A helical protein surface that mixes charged, polar and greasy side chains poses a chemical problem: a binder must cover the nonpolar parts without stranding polar groups away from water. The surface here belongs to endoribonuclease L-PSP from Agaricomycetes, and the binder is a 71-residue minibinder. Every structure and binding effect described is computed, not measured.

Target sequence: MASVQKINSDENPKHTHILSHATKVPGLIFLSGQTPVGQDGKVVAGGIKEHTAQCITNLGNVLKAAGSSWENVVKVNVYLKNMDDFGSMNEVYEKLLPAPKPARTCIQAAKLPNDVDVEIEAIAAY

Starting binder: QKKLSQADIDAIVAEMKKQGFDATDYVVARFFLQQIPKAAKPEDAEALLKKIEKKTNFSSSDLLKLILKYQ

Structure prediction before any mutation:
Amino acid sequence: MASVQKINSDENPKHTHILSHATKVPGLIFLSGQTPVGQDGKVVAGGIKEHTAQCITNLGNVLKAAGSSWENVVKVNVYLKNMDDFGSMNEVYEKLLPAPKPARTCIQAAKLPNDVDVEIEAIAAY
Amino acid sequence: QKKLSQADIDAIVAEMKKQGFDATDYVVARFFLQQIPKAAKPEDAEALLKKIEKKTNFSSSDLLKLILKYQ
């Protein structure tokens, strides 16, 4: 069995007692979902647009630590507190992610950690 | 040459808000501005400025003027 690497970025808050920011196996990286927290672990100011950008930033930090990048992401899952935010989330998402876009699923979640309005997770190649 | 600090970026974003740019524009601008201090080469920083111009209503010349003002 090929080795499994557990990866954490020093640019994001760590919760190593319950998760790694990513796990890396031959060919693929599985990233934990990121909420819109800054380095202090607090949700950044603003609404869904600021929060979407922060989730994407946080995933980018983990991708870099794992030796990958957004260009190598193959799947994204977006979890919204309220699907009414879909349009505003997409406006930012579209402009921040490189083309061509990865495969994606977006659903409304019953509740997210810390009652945040968005969480984003990814799977990447390398 | 002086590097773009987080305080400089916050001031640029605040100025964009005062000029009436909507949230999509200043959120996108902030995202790419935050990458400029980490750019290894000047051409990488310039490519980031061009992304802001391409993806927002903010021209690269106006953005550069703000960067020079707030550095």
């Amino acid at each position: 069995m090929a080795s499994v690497q557990k990866i954490n970025s020093d640019e994001n808050p760590k919760h190593t007692h319950i998760l790694s920011h990513a796990t890396k196996v031959p060919g693929l990286i599985f990233l934990s979902g990121q909420t819109p927290v800054g380095q202090d672990g607090k949700v950044v100011a603003g609404g869904i647009k600021e929060h979407t950008a922060q989730c994407i930033t946080n995933l980018g930090n983990v991708l870099k630590a794992a030796g990958s990048s957004w260009e190598n992401v193959v799947k994204v899952n977006v979890y919204l507190k309220n699907m009414d935010d879909f349009g505003s989330m997409n406006e930012v998402y579209e402009k921040l992610l490189p083309a061509p876009k990865p495969a994606r699923t977006c659903i409304q979640a019953a509740k997210l950690p810390n009652d945040v309005d968005v969480e984003i997770e990814a799977i990447a190649a390398y | 040459q002086k590097k773009l600090s987080q305080a400089d970026i916050d001031a640029i974003v605040a100025e964009m808000k005062k000029q009436g740019f909507d949230a999509t524009d200043y959120v996108v601008a902030r995202f790419f501005l935050q990458q400029i201090p980490k750019a290894a080469k000047p051409e990488d920083a310039e490519a980031l400025l061009k992304k802001i111009e391409k993806k927002t209503n903010f021209s690269s010349s106006d953005l550069l003027k703000l960067i020079l003002k707030y550095q």

The binder docks mainly through its second helix. Its Thr24 hydrogen-bonds to target Lys49 and Glu91, its Val27, Val28 and Phe31 lie against the target's helices, and its Lys38 forms a salt bridge with target Glu11. From the third helix, binder Lys55 meets target Lys95. Each trial makes substitutions in the incumbent, the best binder so far, and is compared with it.

## Trial 1: positions 6, 31 and 42

Does Q6M+F31Y+P42K give the target a stronger partner than the starting binder?

Result: Yes, a stronger one is predicted, and it becomes the incumbent. Binder Tyr31 rests on target Ile56, Thr57 and Leu96 as the phenylalanine did, keeping the ring while adding a hydroxyl. Nearby, binder Gln34 gains a hydrogen bond to target Thr57. Positions 6 and 42 make no lasting contact before or after, but the credit cannot be assigned to any one substitution.

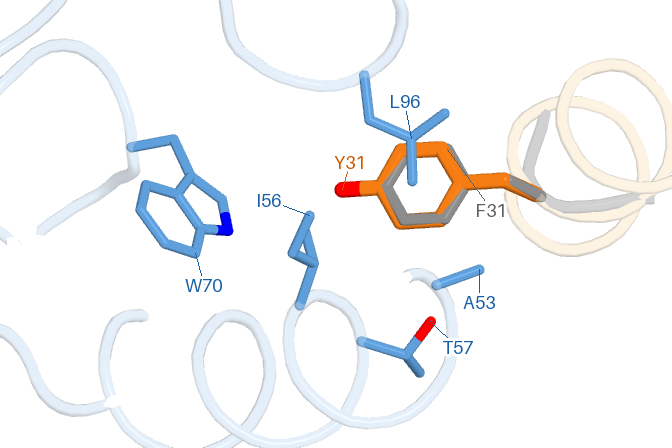
F31Y near target Ile56, Thr57 and Leu96, with the old side chain gray, the new one orange and target residues blue. Each close-up shows one of several predicted models, with close polar atoms joined by dashes; the text goes by what most predictions agree on, which may be fewer bonds.

## Trial 2: position 68

Before ordering L68K, should we expect it to hurt binding?

Result: No, it is predicted to be essentially neutral, and the incumbent stays. Neither leucine nor lysine at this fourth-helix position engages the target, which probably explains why the added charge matters little.

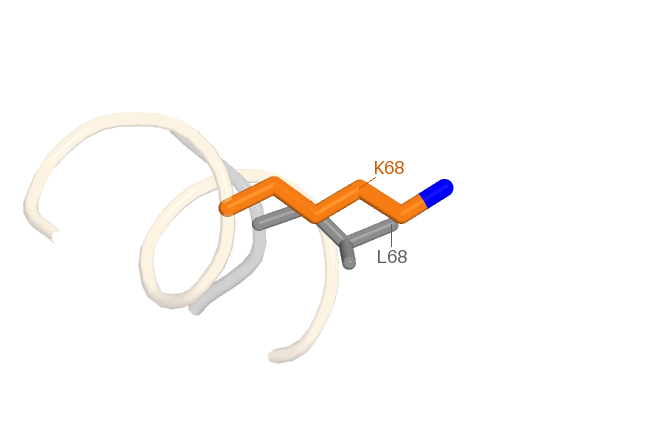
L68K, with no target residue close enough to draw.

## Trial 3: position 58

Would F58I leave the binder holding the target any differently?

Result: Yes, more strongly in the model, and F58I joins the incumbent. The contacts do not explain why. This binder loop position has no steady contact with either side chain, and the only new feature puts binder Asp22 near target Glu91, an unpromising pairing of like charges.

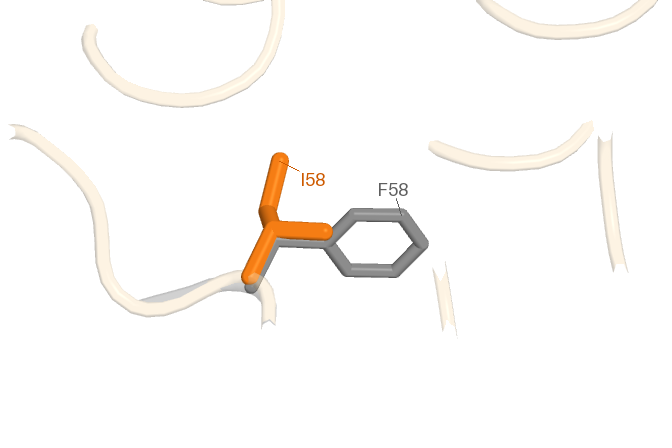
F58I, with no target residue in drawing range.

## Trial 4: position 26

Should Y26K be considered a gain-of-binding variant?

Result: No, it is predicted to lose binding and is dropped. Binder Tyr26, in the second helix, only grazes target Glu50. A lysine might seem a natural partner for that acid, but it forms no lasting contact, and binder Asp22 also leaves target Glu91. The ring may support the edge of the interface in a way a flexible chain cannot.

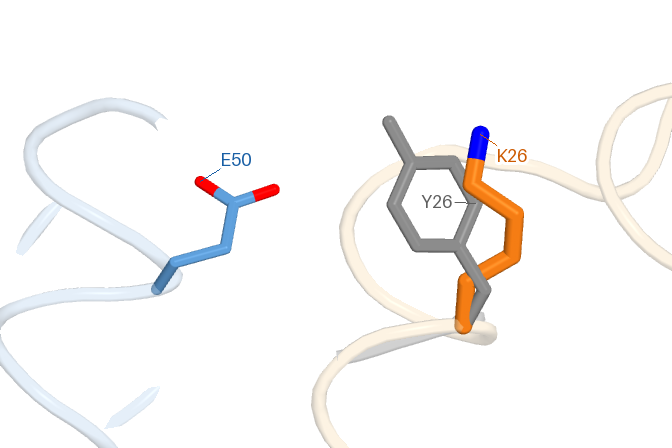
Y26K beside target Glu50.

## Trial 5: positions 16, 23 and 54

True or false: M16L+A23E+K54D would cost the binder some binding.

Result: False; predicted binding is retained, and the incumbent stands. Binder Ala23 brushes target Lys49, whereas Glu23 lies against both Lys49 and Glu50. Added packing may be offset by repulsion between the glutamates. Binder Asp22 moves off target Glu91, and positions 16 and 54 remain out of contact.

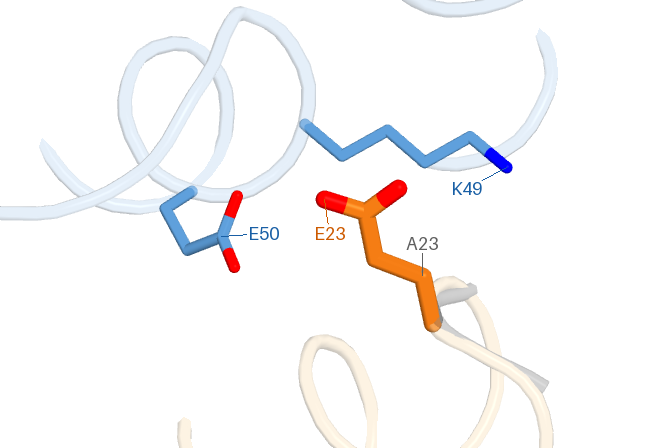
A23E beside target Lys49 and Glu50.

## Trial 6: position 40

Will the target be bound less tightly after A40D?

Result: No, about equally tightly by prediction, so the incumbent is kept. This loop position follows the binder's second helix and engages the target with neither residue. The new carboxylate can presumably stay in water.

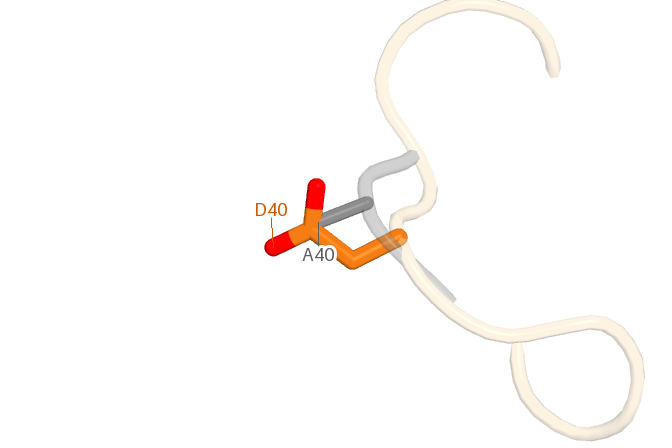
A40D, with no target residue near enough to show.

## Trial 7: positions 37, 63 and 70

Does P37A+L63I+Y70F make a stronger partner than the incumbent?

Result: No, an equivalent one is predicted, and it is not adopted. These binder positions, in the second and fourth helices, make no steady target contact before or after. The hydrogen bond from binder Gln34 to target Thr57 disappears, suggesting that it is not essential.

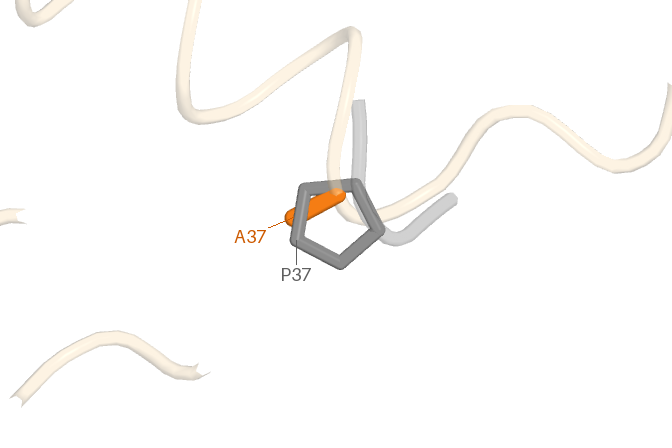
P37A, with no target residue close enough to draw.

## Trial 8: positions 22, 23 and 60

Is D22S+A23E+S60A likely to hurt binding?

Result: No, the computed effect is essentially neutral, and the incumbent stays. Serine at binder loop position 22 removes the like-charge pairing with target Glu91. Binder Glu23, however, brings another with target Glu50 as it settles against Lys49, so one repulsion may simply replace the other. Position 60 stays clear of the target.

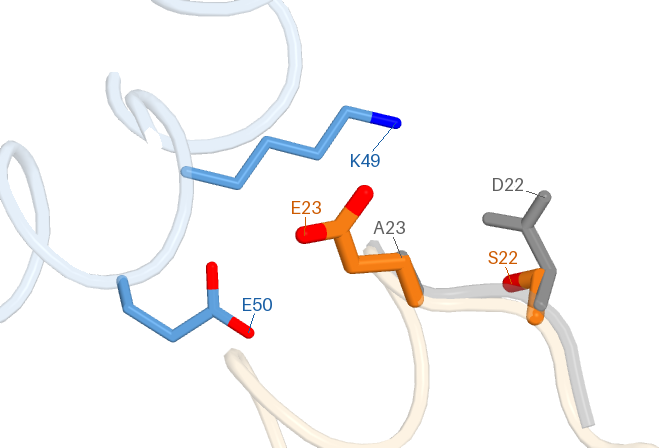
A23E and D22S, with target Lys49 and Glu50.

## Trial 9: position 54

Would K54D on its own change how the binder holds the target?

Result: No, essentially no difference is predicted, and it is set aside. Although it neighbours binder Lys55 in the third helix, position 54 has no lasting target contact with either charge. That probably accounts for its tolerance, here and in trial 5.

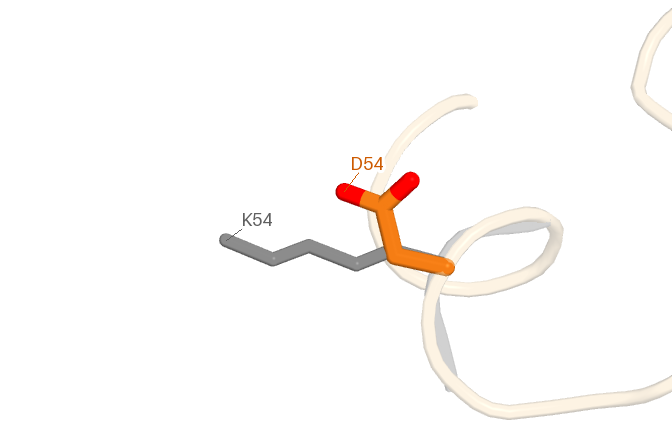
K54D, with no target residue in drawing range.

## Trial 10: positions 27, 31 and 55

Does V27R+Y31D+K55W count as a gain-of-binding variant?

Result: No, it suffers a large predicted loss and is dropped. The model finds no reliable docking, so new contacts cannot be read. In the incumbent, binder Val27 fits against target Lys49, Glu50 and Val92, Tyr31 covers Ile56, Thr57 and Leu96, and Lys55 holds Lys95. Putting charges on two nonpolar contacts is a plausible cause, though this trial cannot separate the substitutions.

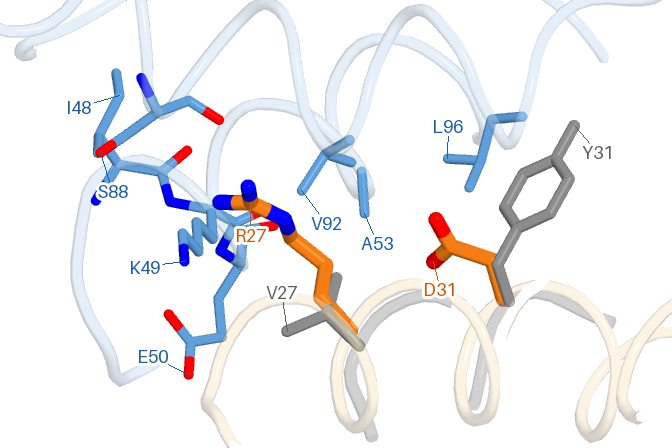
V27R and Y31D laid onto the earlier design's pose, near target Lys49, Glu50, Val92 and Leu96.

## Trial 11: position 27

True or false: V27S would cost the binder some of its hold.

Result: True; much of the predicted binding is lost, and valine stays. Binder Ser27 merely skims target Lys49, Glu50 and Ala53, and no longer reaches Val92. Binder Ala23 and Thr24 now lean on target Lys49, and binder Tyr26 hydrogen-bonds to target Glu50, without making up the loss. This lone substitution suggests that the spot needs nonpolar bulk, which even charged target residues can meet with their hydrocarbon stems.

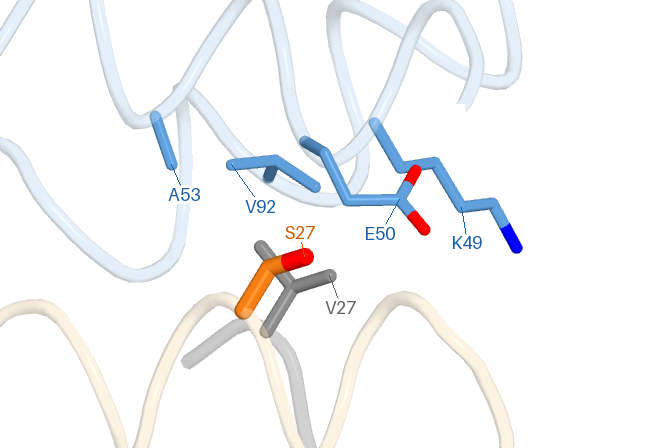
V27S among target Lys49, Glu50, Ala53 and Val92.

## Trial 12: position 6

Will the target be held less tightly after M6E?

Result: No, about as tightly in the model, and methionine is kept. Neither residue at this first-helix position engages the target. Elsewhere, binder Asp22 moves off target Glu91, binder Thr24 stops packing against it, and binder Gln34 loses its bond to target Thr57, with no apparent net cost.

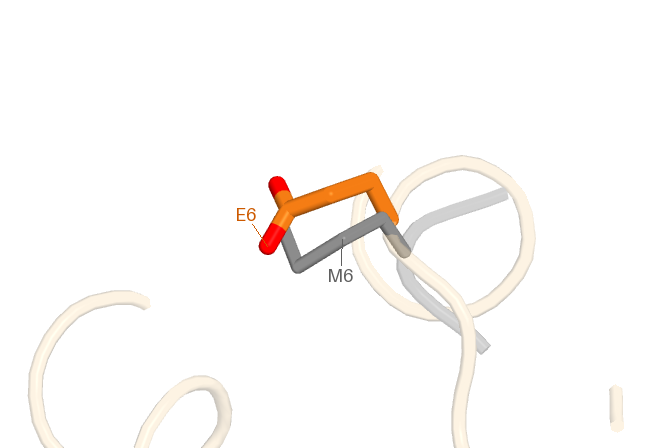
M6E, with no target residue near enough to show.

## Trial 13: positions 31, 32 and 34

Does Y31F+F32A+Q34A offer the target a stronger partner?

Result: No, a far weaker one is predicted, and it is rejected. Binder Phe31 still covers target Ile56, Thr57 and Leu96. The alanines give up binder Phe32's light touch on target Lys95 and Leu96, and binder Gln34's bond to target Thr57. Stripping two sizeable side chains from the docking helix may undermine its support, but no single cause is isolated.

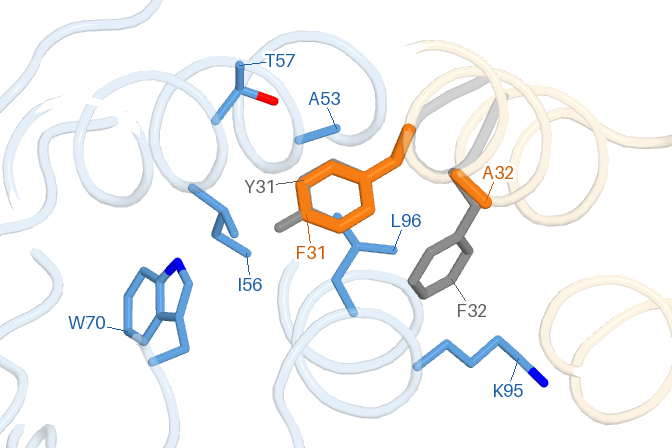
Y31F and F32A near target Ile56, Thr57, Lys95 and Leu96.

## Trial 14: position 23

Before A23S goes on an order sheet, does it look harmful to binding?

Result: No, it is predicted to be essentially neutral, and the incumbent stands. Binder Ser23 turns alanine's faint contact with target Lys49 into a hydrogen bond. At the rim of an interface, such a bond may do little more than replace one with water.

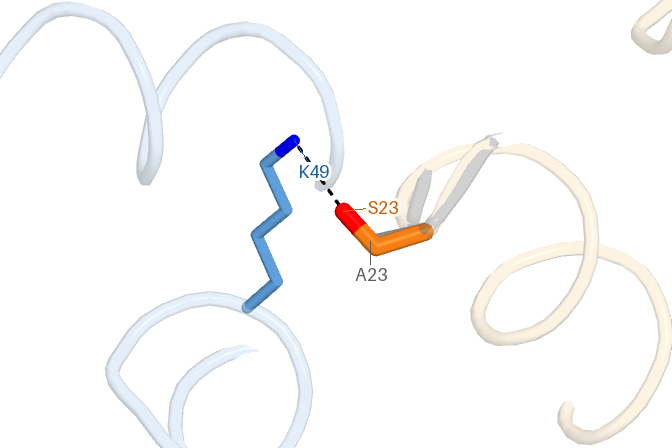
A23S beside target Lys49.

## Trial 15: positions 23, 28 and 32

Would A23I+V28N+F32Y bind any differently from the incumbent?

Result: Yes, far more weakly by prediction, and it is dropped. No trustworthy docking emerges. In the incumbent, binder Val28 sits against target Lys95 and Leu96, while Ala23 and Phe32 make only glancing contacts. A polar amide facing leucine is a reasonable suspect, but the other substitutions may contribute.

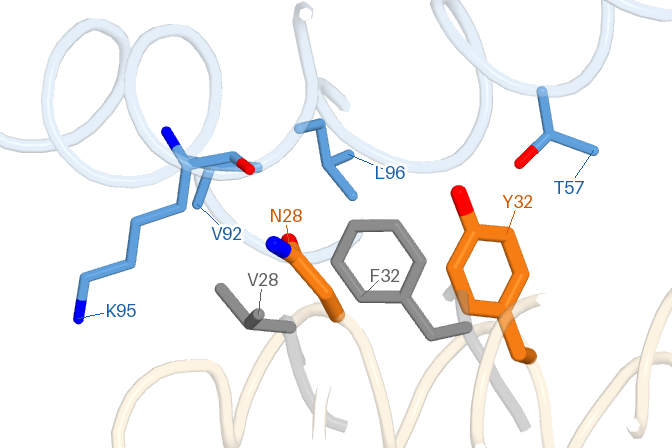
V28N and F32Y near target Val92, Lys95 and Leu96.

## Trial 16: position 34

Should Q34F be classed as a gain-of-binding variant?

Result: No, it loses binding in the model, so glutamine stays. Binder Phe34 cannot hydrogen-bond to target Thr57 and finds no steady contact instead. Since that bond vanishes harmlessly in trials 7 and 12, its loss is an incomplete explanation. A polar side chain may simply suit this edge better.

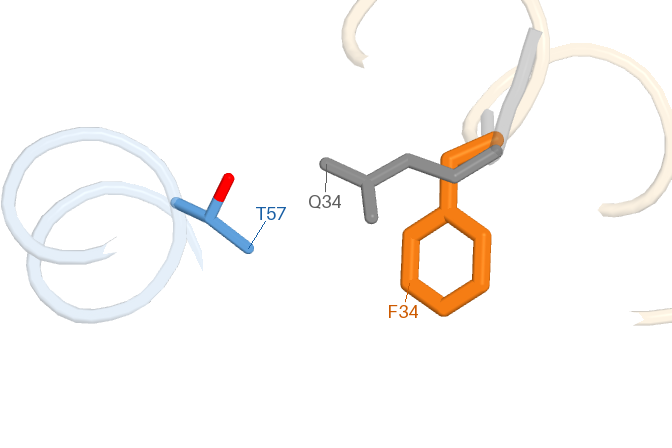
Q34F beside target Thr57.

## Trial 17: position 55

True or false: K55W alone would cost the binder some binding.

Result: False; predicted binding is retained, and the incumbent is unchanged. Binder Trp55 still lies against target Lys95, though lysine's backbone-mediated hydrogen bonds are gone, as is the approach of binder Asp22 to target Glu91. Packing seems sufficient here, which points to positions 27 and 31 for the loss in trial 10.

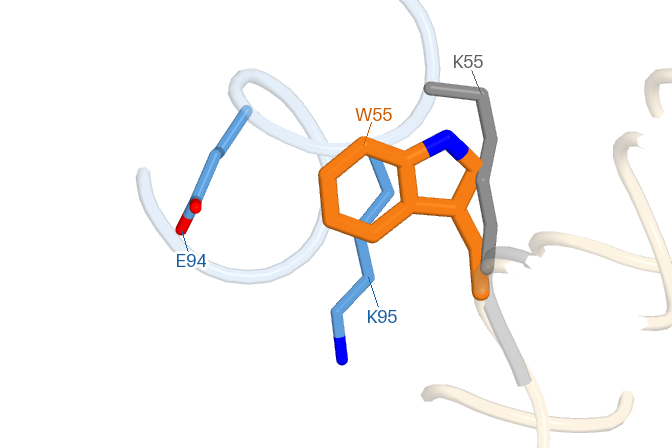
K55W near target Glu94 and Lys95.

## Trial 18: positions 23, 31 and 55

Will binding be looser after A23L+Y31P+K55E?

Result: Yes, much looser by prediction, and the variant is dropped. Binder Pro31 keeps target Leu96 but leaves Ile56 and Thr57, and binder Gln34 loses its bond to Thr57. Binder Leu23 and Phe32 gain packing on target Lys49 and Leu96 respectively, while binder Glu55 rests on target Lys95 without hydrogen bonds. Proline is the likeliest cause, though not isolated, because it removes the ring and tends to distort helices.

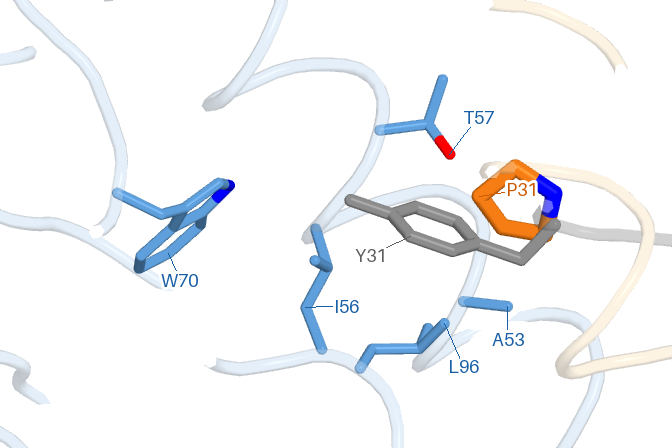
Y31P near target Ile56, Thr57 and Leu96.

## Trial 19: positions 24, 30 and 31

Does T24N+R30Y+Y31S give the target a stronger partner than the incumbent?

Result: No, a far weaker one is predicted, docked differently, and it is not kept. Binder position 24 abandons target Lys49, Glu91 and Lys95, instead bonding to the backbone of Ser68 and Trp70 and touching Ser69. Binder Tyr30 lies on target Ala53, Lys95 and Leu96, where arginine only grazed Gln54, and binder Ser31 retains just target Thr57. The substitutions seem jointly to remove what holds the helix in place.

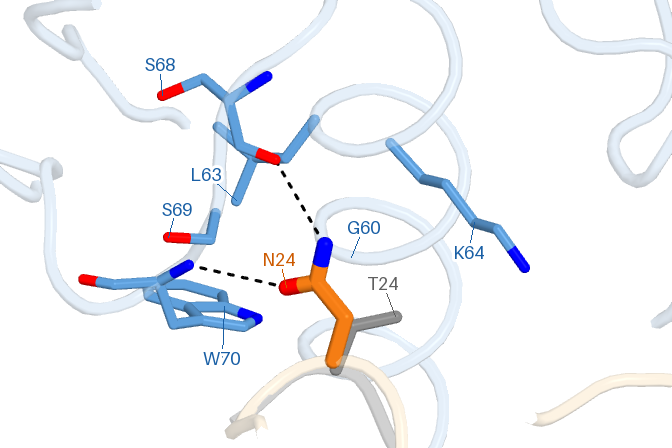
T24N with the old binder laid onto the new pose, near target Ser68, Ser69 and Trp70.

## What this target wants

The best design is the incumbent from trial 3, carrying Q6M+F31Y+P42K+F58I. It is predicted to bind better than the start, with a confidently modelled interface.

Final binder: QKKLSMADIDAIVAEMKKQGFDATDYVVARYFLQQIPKAAKKEDAEALLKKIEKKTNISSSDLLKLILKYQ

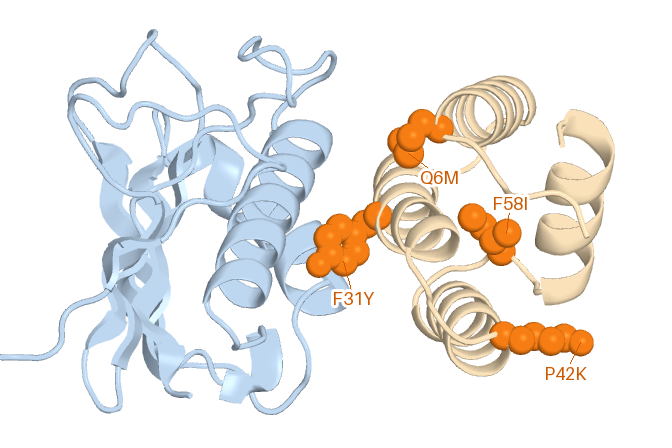
The final complex, with the target pale blue, the binder pale orange and side chains that differ from the start as orange spheres.

The predictions favor a helix presenting a compact nonpolar face. The clearest case is valine at binder position 27, against target Lys49, Glu50 and Val92. Combined substitutions also support valine at 28, against target Lys95 and Leu96, and an aromatic ring at 31, over target Ile56, Thr57 and Leu96.

Around this core, the predictions favor keeping binder Tyr26 and Gln34, and perhaps Phe32. Binder Thr24 bonds to target Lys49 and Glu91, and binder Lys38 pairs with target Glu11, though neither is tested alone. Position 55 accepts lysine or tryptophan against target Lys95, and position 23 tolerates alanine, serine or glutamate. Positions away from the target are mostly forgiving, although isoleucine at 58 is preferred for reasons the contacts do not reveal.

The models argue against polar or charged side chains at binder positions 27, 28 and 31, against proline in the middle of the docking helix, and against trading close nonpolar packing for hydrogen bonds at the rim.